# Design review: a minibinder against a YkgJ family cysteine cluster protein

The target is a YkgJ family cysteine cluster protein from Verrucomicrobiota.

Target sequence: MKPSLTDALCTRCGLCCDGSLFADVELANNDEASALEVMGLEIEDADGEDAGLLLQPCGALKGTRCSIYPHRPDCCRTFECRLLQEVKRGTVSVEIAQGKIAEALRQIERVNELIARLGAGHERLPLKERCAEALALSEEVVANPAMNRKRAELRAAMTSVERLLRETFLEQGRGRS

Starting binder sequence: SREEARREGRKEFRKLLREAKRRGLSLEEFRREVEKLRSSLSPEAYRYVLILFSLIRDDESFAFYLRQ

Everything said here about structure, contacts and binding comes from computational prediction; none of it has been measured.

## L55I

The first candidate carries L55I, and its predicted binding is unchanged from the starting design. L55 sits on the binder's third helix, where it rests against K128 and A132 on a helix of the target. Isoleucine keeps both contacts. Small gains appear elsewhere, with binder F64 reaching target R166 and binder Y65 reaching target K128, but they bring no predicted benefit. The likely reason for the tie is that the two side chains are equally greasy and nearly the same size. The starting design remains the running best, with L55 in place.

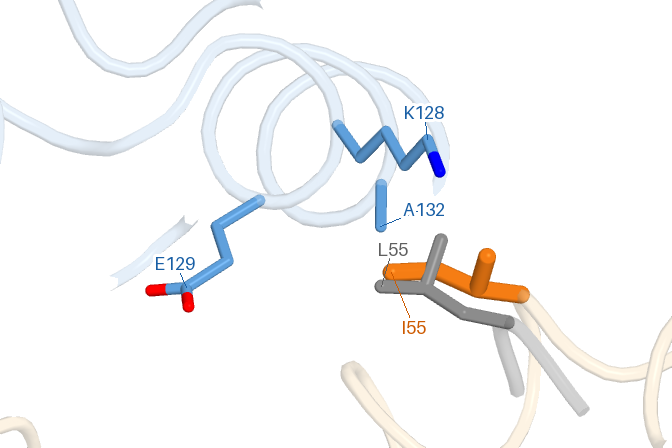
Close-up of L55I with target residues K128, E129 and A132; the old side chain is gray, the new one orange and the target's residues blue. Here and below, any dashes link polar atoms that lie close in one sampled model; a bond that most other predictions lack is treated as absent in the text.

## Q68S

Q68S changes the binder's final residue, and the candidate is far superior to the running best by the score. In the starting design, Q68 only grazes F22 in a target loop. Serine instead hydrogen-bonds to target K128, and the whole binder settles into a somewhat different position.

That shift redistributes charge contacts along the binder's first helix. R18 gains a salt bridge with target D24, while R14 loses its own with D24 and R7 loses one with target E42. R10 now also rests on target L125. Not every change is favorable: binder E3 comes close to target E123, which has the same charge, and Y48 gives up its hydrogen bond to target E129. A shorter polar side chain may suit this spot better, but the shift makes it impossible to say how much of the gain belongs to the new hydrogen bond. S68 is carried forward.

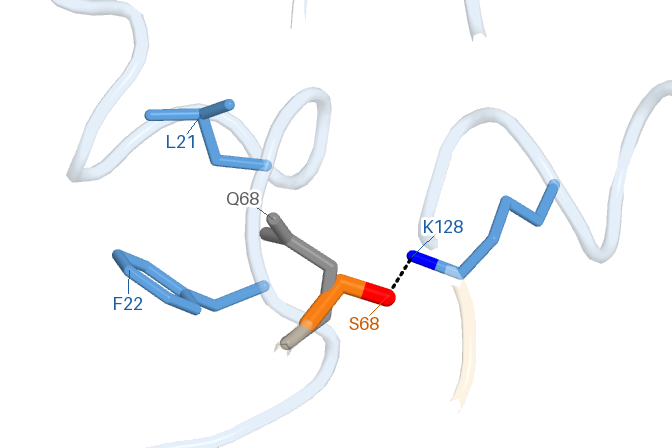
Close-up of Q68S, with the old binder laid onto the new pose and target residues L21, F22 and K128 drawn.

## L52K

L52K places a positive charge on the binder's third helix, and the candidate is less likely to bind, by the model, than the running best. L52 lies against target E129 and A132. Lysine keeps the contact with E129 and adds a salt bridge to it, but loses A132.

Judged by charge alone, this looks like a sensible exchange, so the local contacts don't account for the decline. The binder is also predicted to sit differently on the target, and the cost may lie in that rearrangement. The running best keeps L52.

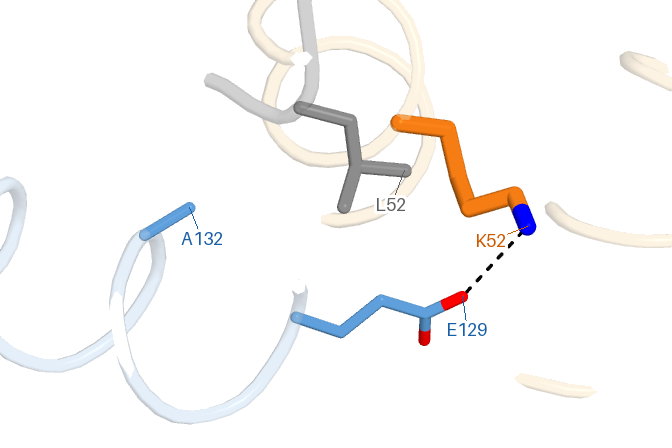
Close-up of L52K with target residues E129 and A132.

## S54A

S54A swaps a small polar residue for a small apolar one on the third helix, and predicted binding is improved. Neither S54 nor A54 makes a steady contact with the target, and no other contact changes are noted.

The interface therefore offers no explanation. The effect may arise within the binder itself, though nothing in the predicted contacts confirms that. A54 joins the running best.

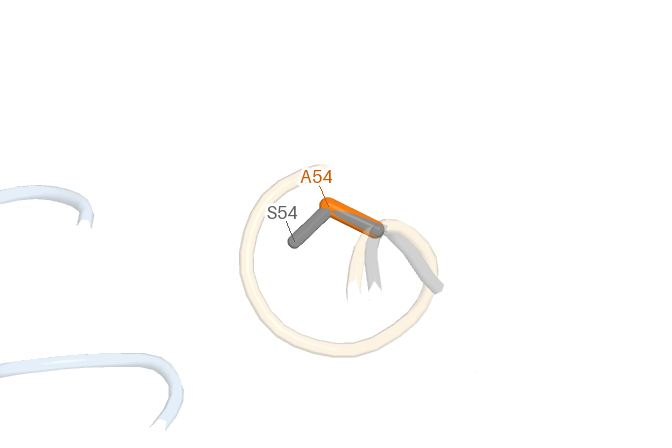
Close-up of S54A, with no target residue close enough to be drawn.

## F64Y

F64Y adds a hydroxyl to an aromatic ring on the binder's fourth helix, and the candidate underperforms the running best in silico. By this stage F64 nestles among target residues K128, E162, L165 and R166, all on helices, and L170 in a loop. Tyrosine keeps most of that neighborhood but loses L165.

Binder E60 also moves away from target E167, relieving a pairing of like charges, yet the prediction still worsens. A plausible reading is that the added polar group is poorly suited to a site where the plain ring meets greasy L165 and L170. F64 stays in the running best.

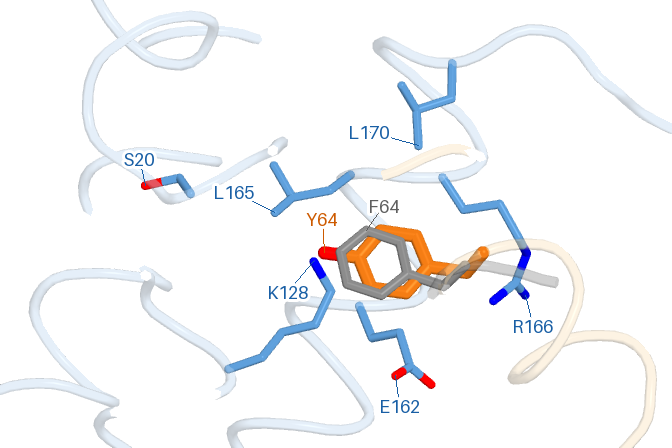
Close-up of F64Y with target residues S20, K128, E162, L165, R166 and L170.

## F64L

F64L tests a greasy but non-aromatic side chain at the same position, and predicted binding is greatly reduced. Leucine makes no steady contact with the target, so the whole cluster around F64 is lost.

The binder also shifts. R2 picks up a salt bridge with target E123, but R10 leaves target L125 and R14 leaves target A23. K11 exchanges its side-chain packing on target E44 for a hydrogen bond made by its own backbone. The likely lesson is that greasiness alone doesn't replace the broad, flat ring, although the shift may contribute to the loss. The running best is unchanged.

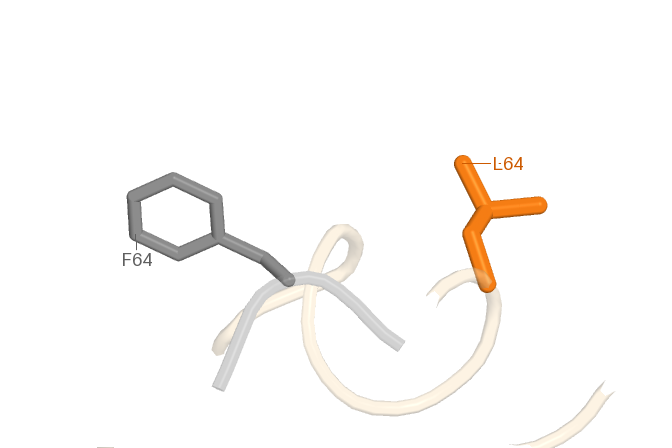
Close-up of F64L, with the old binder laid onto the new pose and no target residue close enough to be drawn.

## R67A

R67A trims a long, charged side chain near the end of the fourth helix, and the candidate is superior to the running best by the score. R67 lies along L170 and E171 in a target loop. Alanine gives up E171 but still touches L170.

Nearby, binder E60 loses its packing on target R166 and also its uncomfortable closeness to target E167. The gain suggests that arginine's length and charge are not needed here and that a modest contact with L170 is enough. A67 is carried forward.

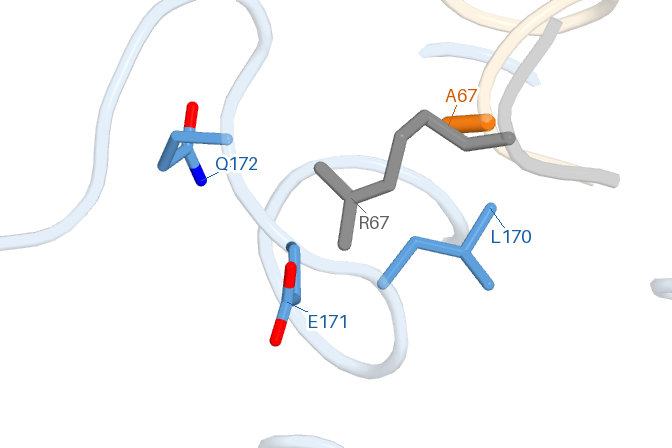
Close-up of R67A with target residues L170, E171 and Q172.

## R47Q

R47Q removes a positive charge from the third helix, and predicted binding stays level with the running best. R47 forms a salt bridge with E140 on a target helix; Q47 makes no steady contact with the target at all.

Losing an ion pair without a predicted penalty suggests that this one contributes little, perhaps because the charges are largely satisfied by water when apart. The running best retains R47.

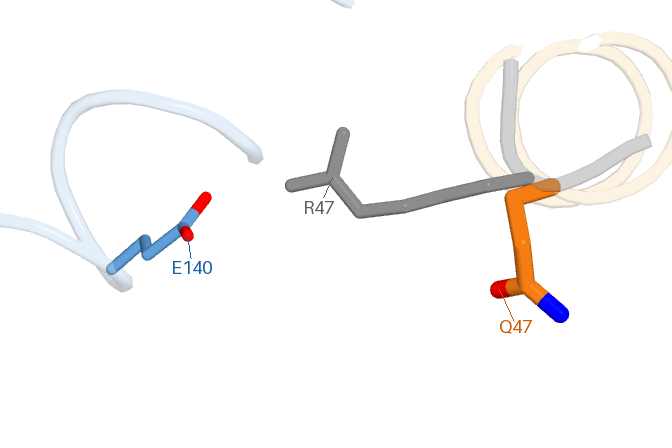
Close-up of R47Q with target residue E140.

## F64N

F64N puts a small polar side chain where the aromatic ring sits, and the candidate is far less likely to bind, by the model. Asparagine still touches target E162 and forms a hydrogen bond to target R166, but it loses K128, L165 and L170.

The binder shifts as well. R14 trades a salt bridge with target E129 for one with D24, R18 loses its bridge to D24, and the backbones of binder S68 and target A23 form a hydrogen bond. The new polar contacts evidently don't make up for what disappears, most likely because asparagine is too small and too polar to replace the ring's packing. F64 remains in the running best.

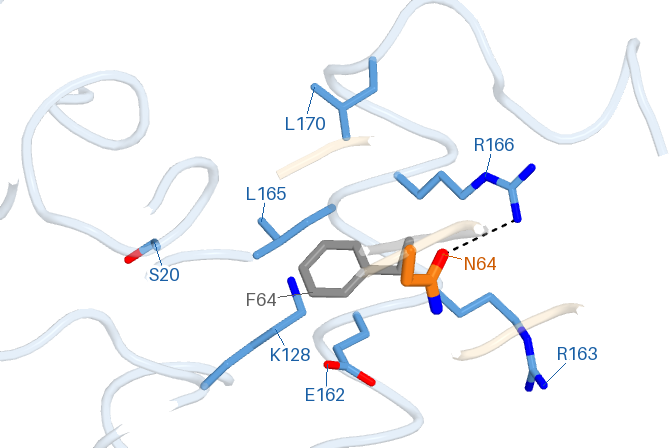
Close-up of F64N with target residues S20, K128, E162, R163, L165, R166 and L170.

## L52N

L52N returns to the position where lysine was tried, this time with a shorter, uncharged polar side chain, and the candidate outperforms the running best in silico. L52 rests against target E129, whereas N52 makes only marginal contact with E129 and A132.

Other contacts change around it. R14 gains salt bridges with target D24 and E44, and I51 packs against target E133; in return, R10 leaves target L125 and Y48 loses a hydrogen bond to E133. Leucine may simply be poorly matched to a neighbor as polar as E129. The lysine result shows that polarity alone is not sufficient, however, and the changes elsewhere may account for part of the gain. N52 enters the running best.

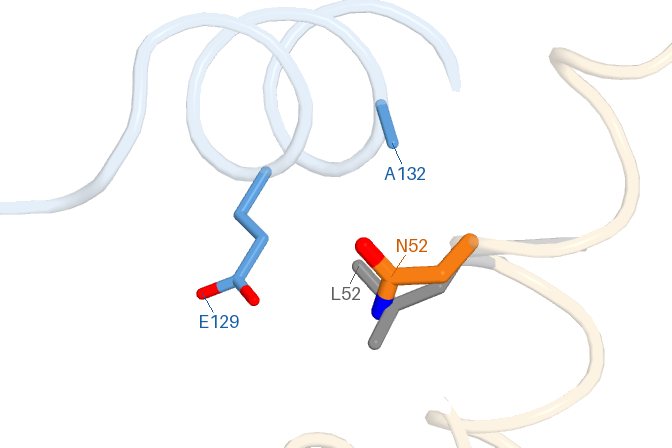
Close-up of L52N with target residues E129 and A132.

## L25D

L25D introduces a negative charge into a binder loop, and predicted binding is essentially the same as for the running best. Neither L25 nor D25 has a steady contact with the target.

With no close partner on the target, the new charge probably has little to act on. L25 is kept.

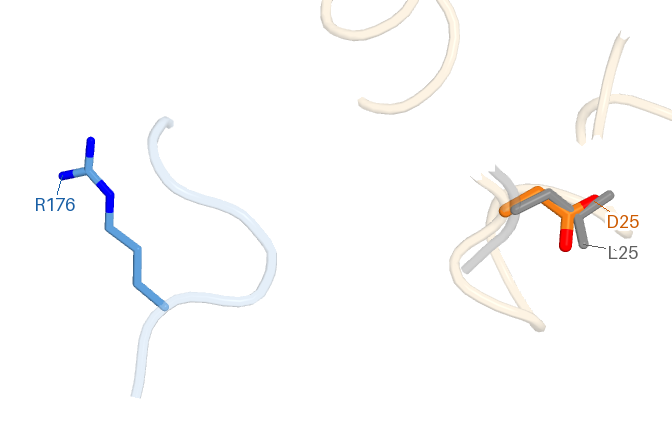
Close-up of L25D with target residue R176.

## A63G

A63G removes a single methyl group from the fourth helix, and the candidate is on par with the running best by the score. A63 packs against target R166, while glycine scarcely reaches it.

The contact is small to begin with, which probably explains why weakening it has no visible cost. A63 stays.

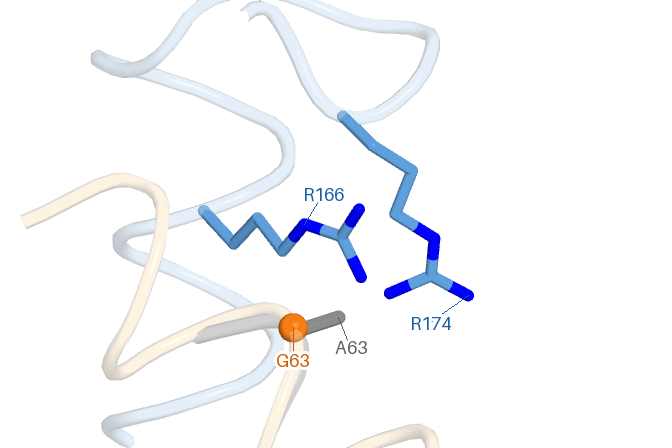
Close-up of A63G with target residues R166 and R174.

## R18E

R18E reverses the charge at a position on the first helix, and predicted binding falls sharply. R18 forms a salt bridge with target D24 and packs against E26 and L53, all on strands of the target. Glutamate keeps none of these contacts.

Further away, K11 loses its packing on target E44, and S61 loses a hydrogen bond to target E162. The probable cause is electrostatic: a negative side chain is unwelcome beside the target's D24 and E26. R18 remains in the running best.

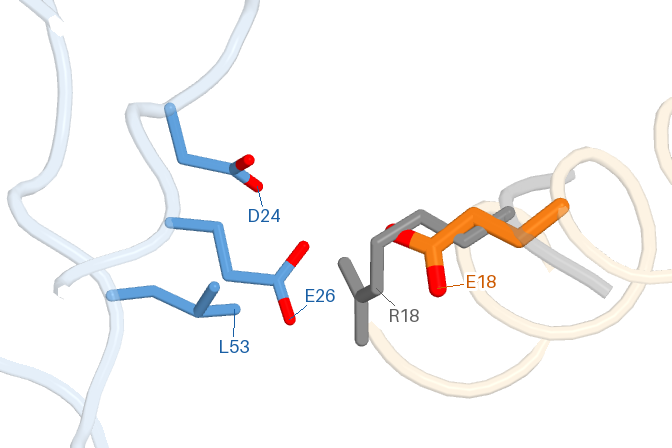
Close-up of R18E with target residues D24, E26 and L53.

## A67N

A67N tests a polar side chain at the position already trimmed from arginine, and predicted binding is unchanged. A67 packs on target L170; N67 lies only loosely near L170, F22, G173 and R176.

R10 regains target L125, while R14 loses A23, S61 loses its hydrogen bond to E162, and A63 loses R166. These shifts apparently balance out, or matter little. A67 is retained.

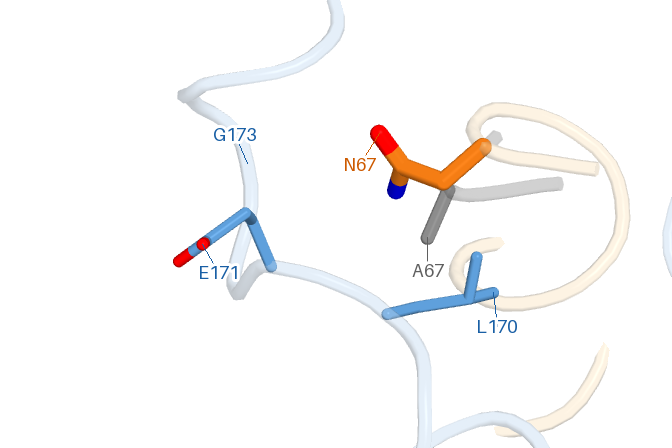
Close-up of A67N with target residues L170, E171 and G173.

## R18Y

R18Y replaces the positive charge with an aromatic ring, and the candidate is far inferior to the running best by the score. Tyrosine still packs on target E26 and gains a hydrogen bond to target D50, but it loses the salt bridge with D24 and the contact with L53.

R14 also loses its salt bridge with D24, along with its packing on A23, while R10 gains L125. As with glutamate, the missing feature is positive charge, which is the likeliest reason for the drop in such an acidic neighborhood. R18 stays.

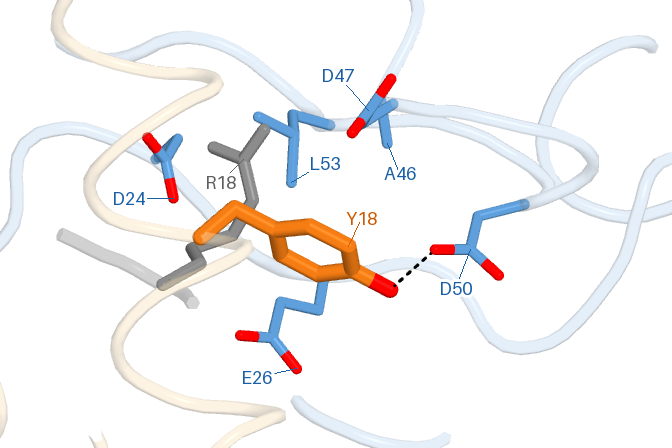
Close-up of R18Y with target residues D24, E26, A46, D47, D50 and L53.

## A67V

A67V offers a slightly larger greasy side chain, and the candidate matches the running best in silico. Valine packs on target L170 just as alanine does, though F64 loses its contact with target K128.

The extra bulk finds no new partner, which fits the lack of a predicted gain. A67 is kept.

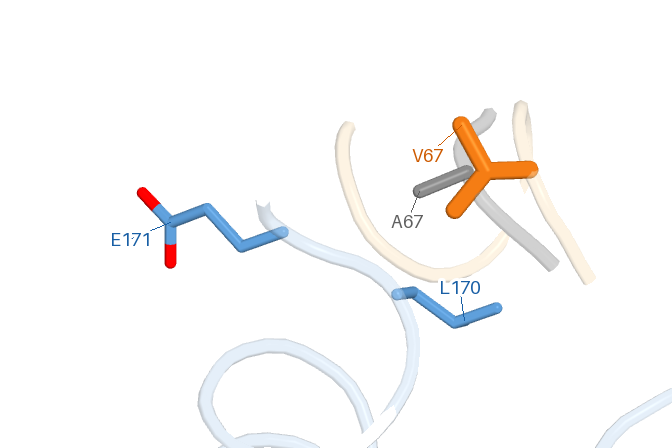
Close-up of A67V with target residues L170 and E171.

## A67M

A67M extends the side chain further, and predicted binding is again unchanged. Methionine covers more of the target than alanine, touching R166 and E171 as well as L170.

R57 also gains contact with target R155, and the backbones of S68 and target A23 form a hydrogen bond. Against that, S61 loses its hydrogen bond to E162, A63 loses R166 and F64 loses K128. The wider reach may be offset by these losses. The running best keeps A67.

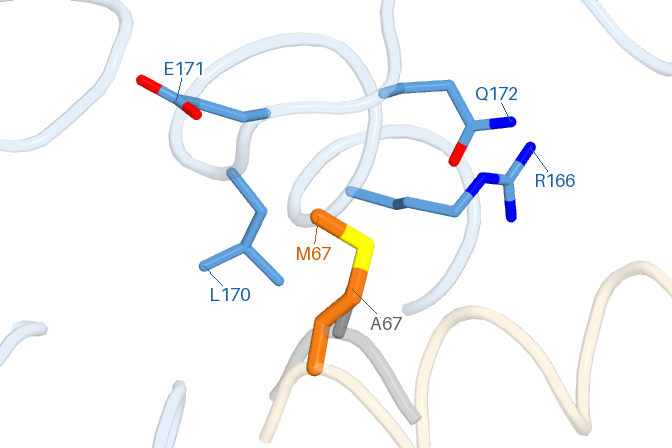
Close-up of A67M with target residues R166, L170, E171 and Q172.

## The overall best design

The best design combines Q68S, S54A, R67A and L52N, and is predicted to be far superior to the starting design.

Final binder sequence: SREEARREGRKEFRKLLREAKRRGLSLEEFRREVEKLRSSLSPEAYRYVLINFALIRDDESFAFYLAS

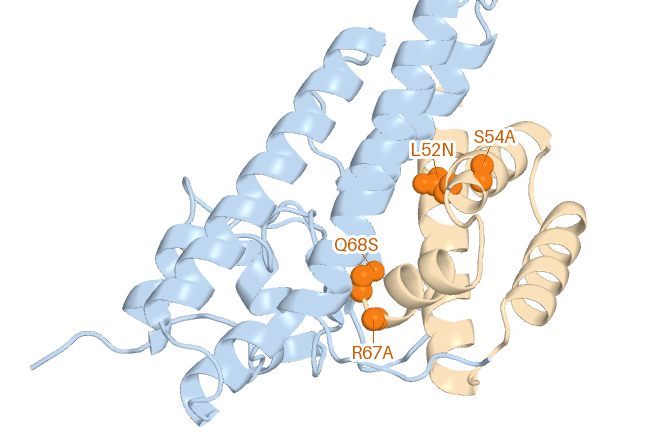
The whole final complex, with the target in pale blue, the binder in pale orange and the side chains that differ from the start as orange spheres.

## What this target wants from a binder

The predictions favor a binder that meets two different surfaces at once. At position 64, they favor phenylalanine, set among target K128, E162, L165, R166 and L170. Tyrosine is worse, and leucine and asparagine are much worse, so both the ring and its lack of polarity appear to matter.

At position 18, they favor arginine facing target D24 and E26. Glutamate and tyrosine both fare far worse, so a positive charge should be preserved there. R10 and R14 also face acidic target residues, but neither was varied, so their importance is only suggested. Nor does every ion pair count: R47 can lose its bridge to E140 at no predicted cost.

On the third helix, L55 can become isoleucine without effect, which points to a greasy side chain against A132, though no polar residue was tested. Position 52 favors asparagine over leucine and disfavors lysine, despite lysine's apparent match with E129. Alanine is favored at position 54 for reasons the contacts don't reveal.

Near the binder's end, serine is favored over glutamine at position 68, with the caveat that the whole pose moves. Position 67 is better without arginine, but alanine, asparagine, valine and methionine score alike, so it is a place to adjust other properties rather than to seek affinity. Positions 25 and 63 also tolerate the changes tried. What to avoid is clearest at the two sensitive sites: losing the plain aromatic ring at 64, or the positive charge at 18.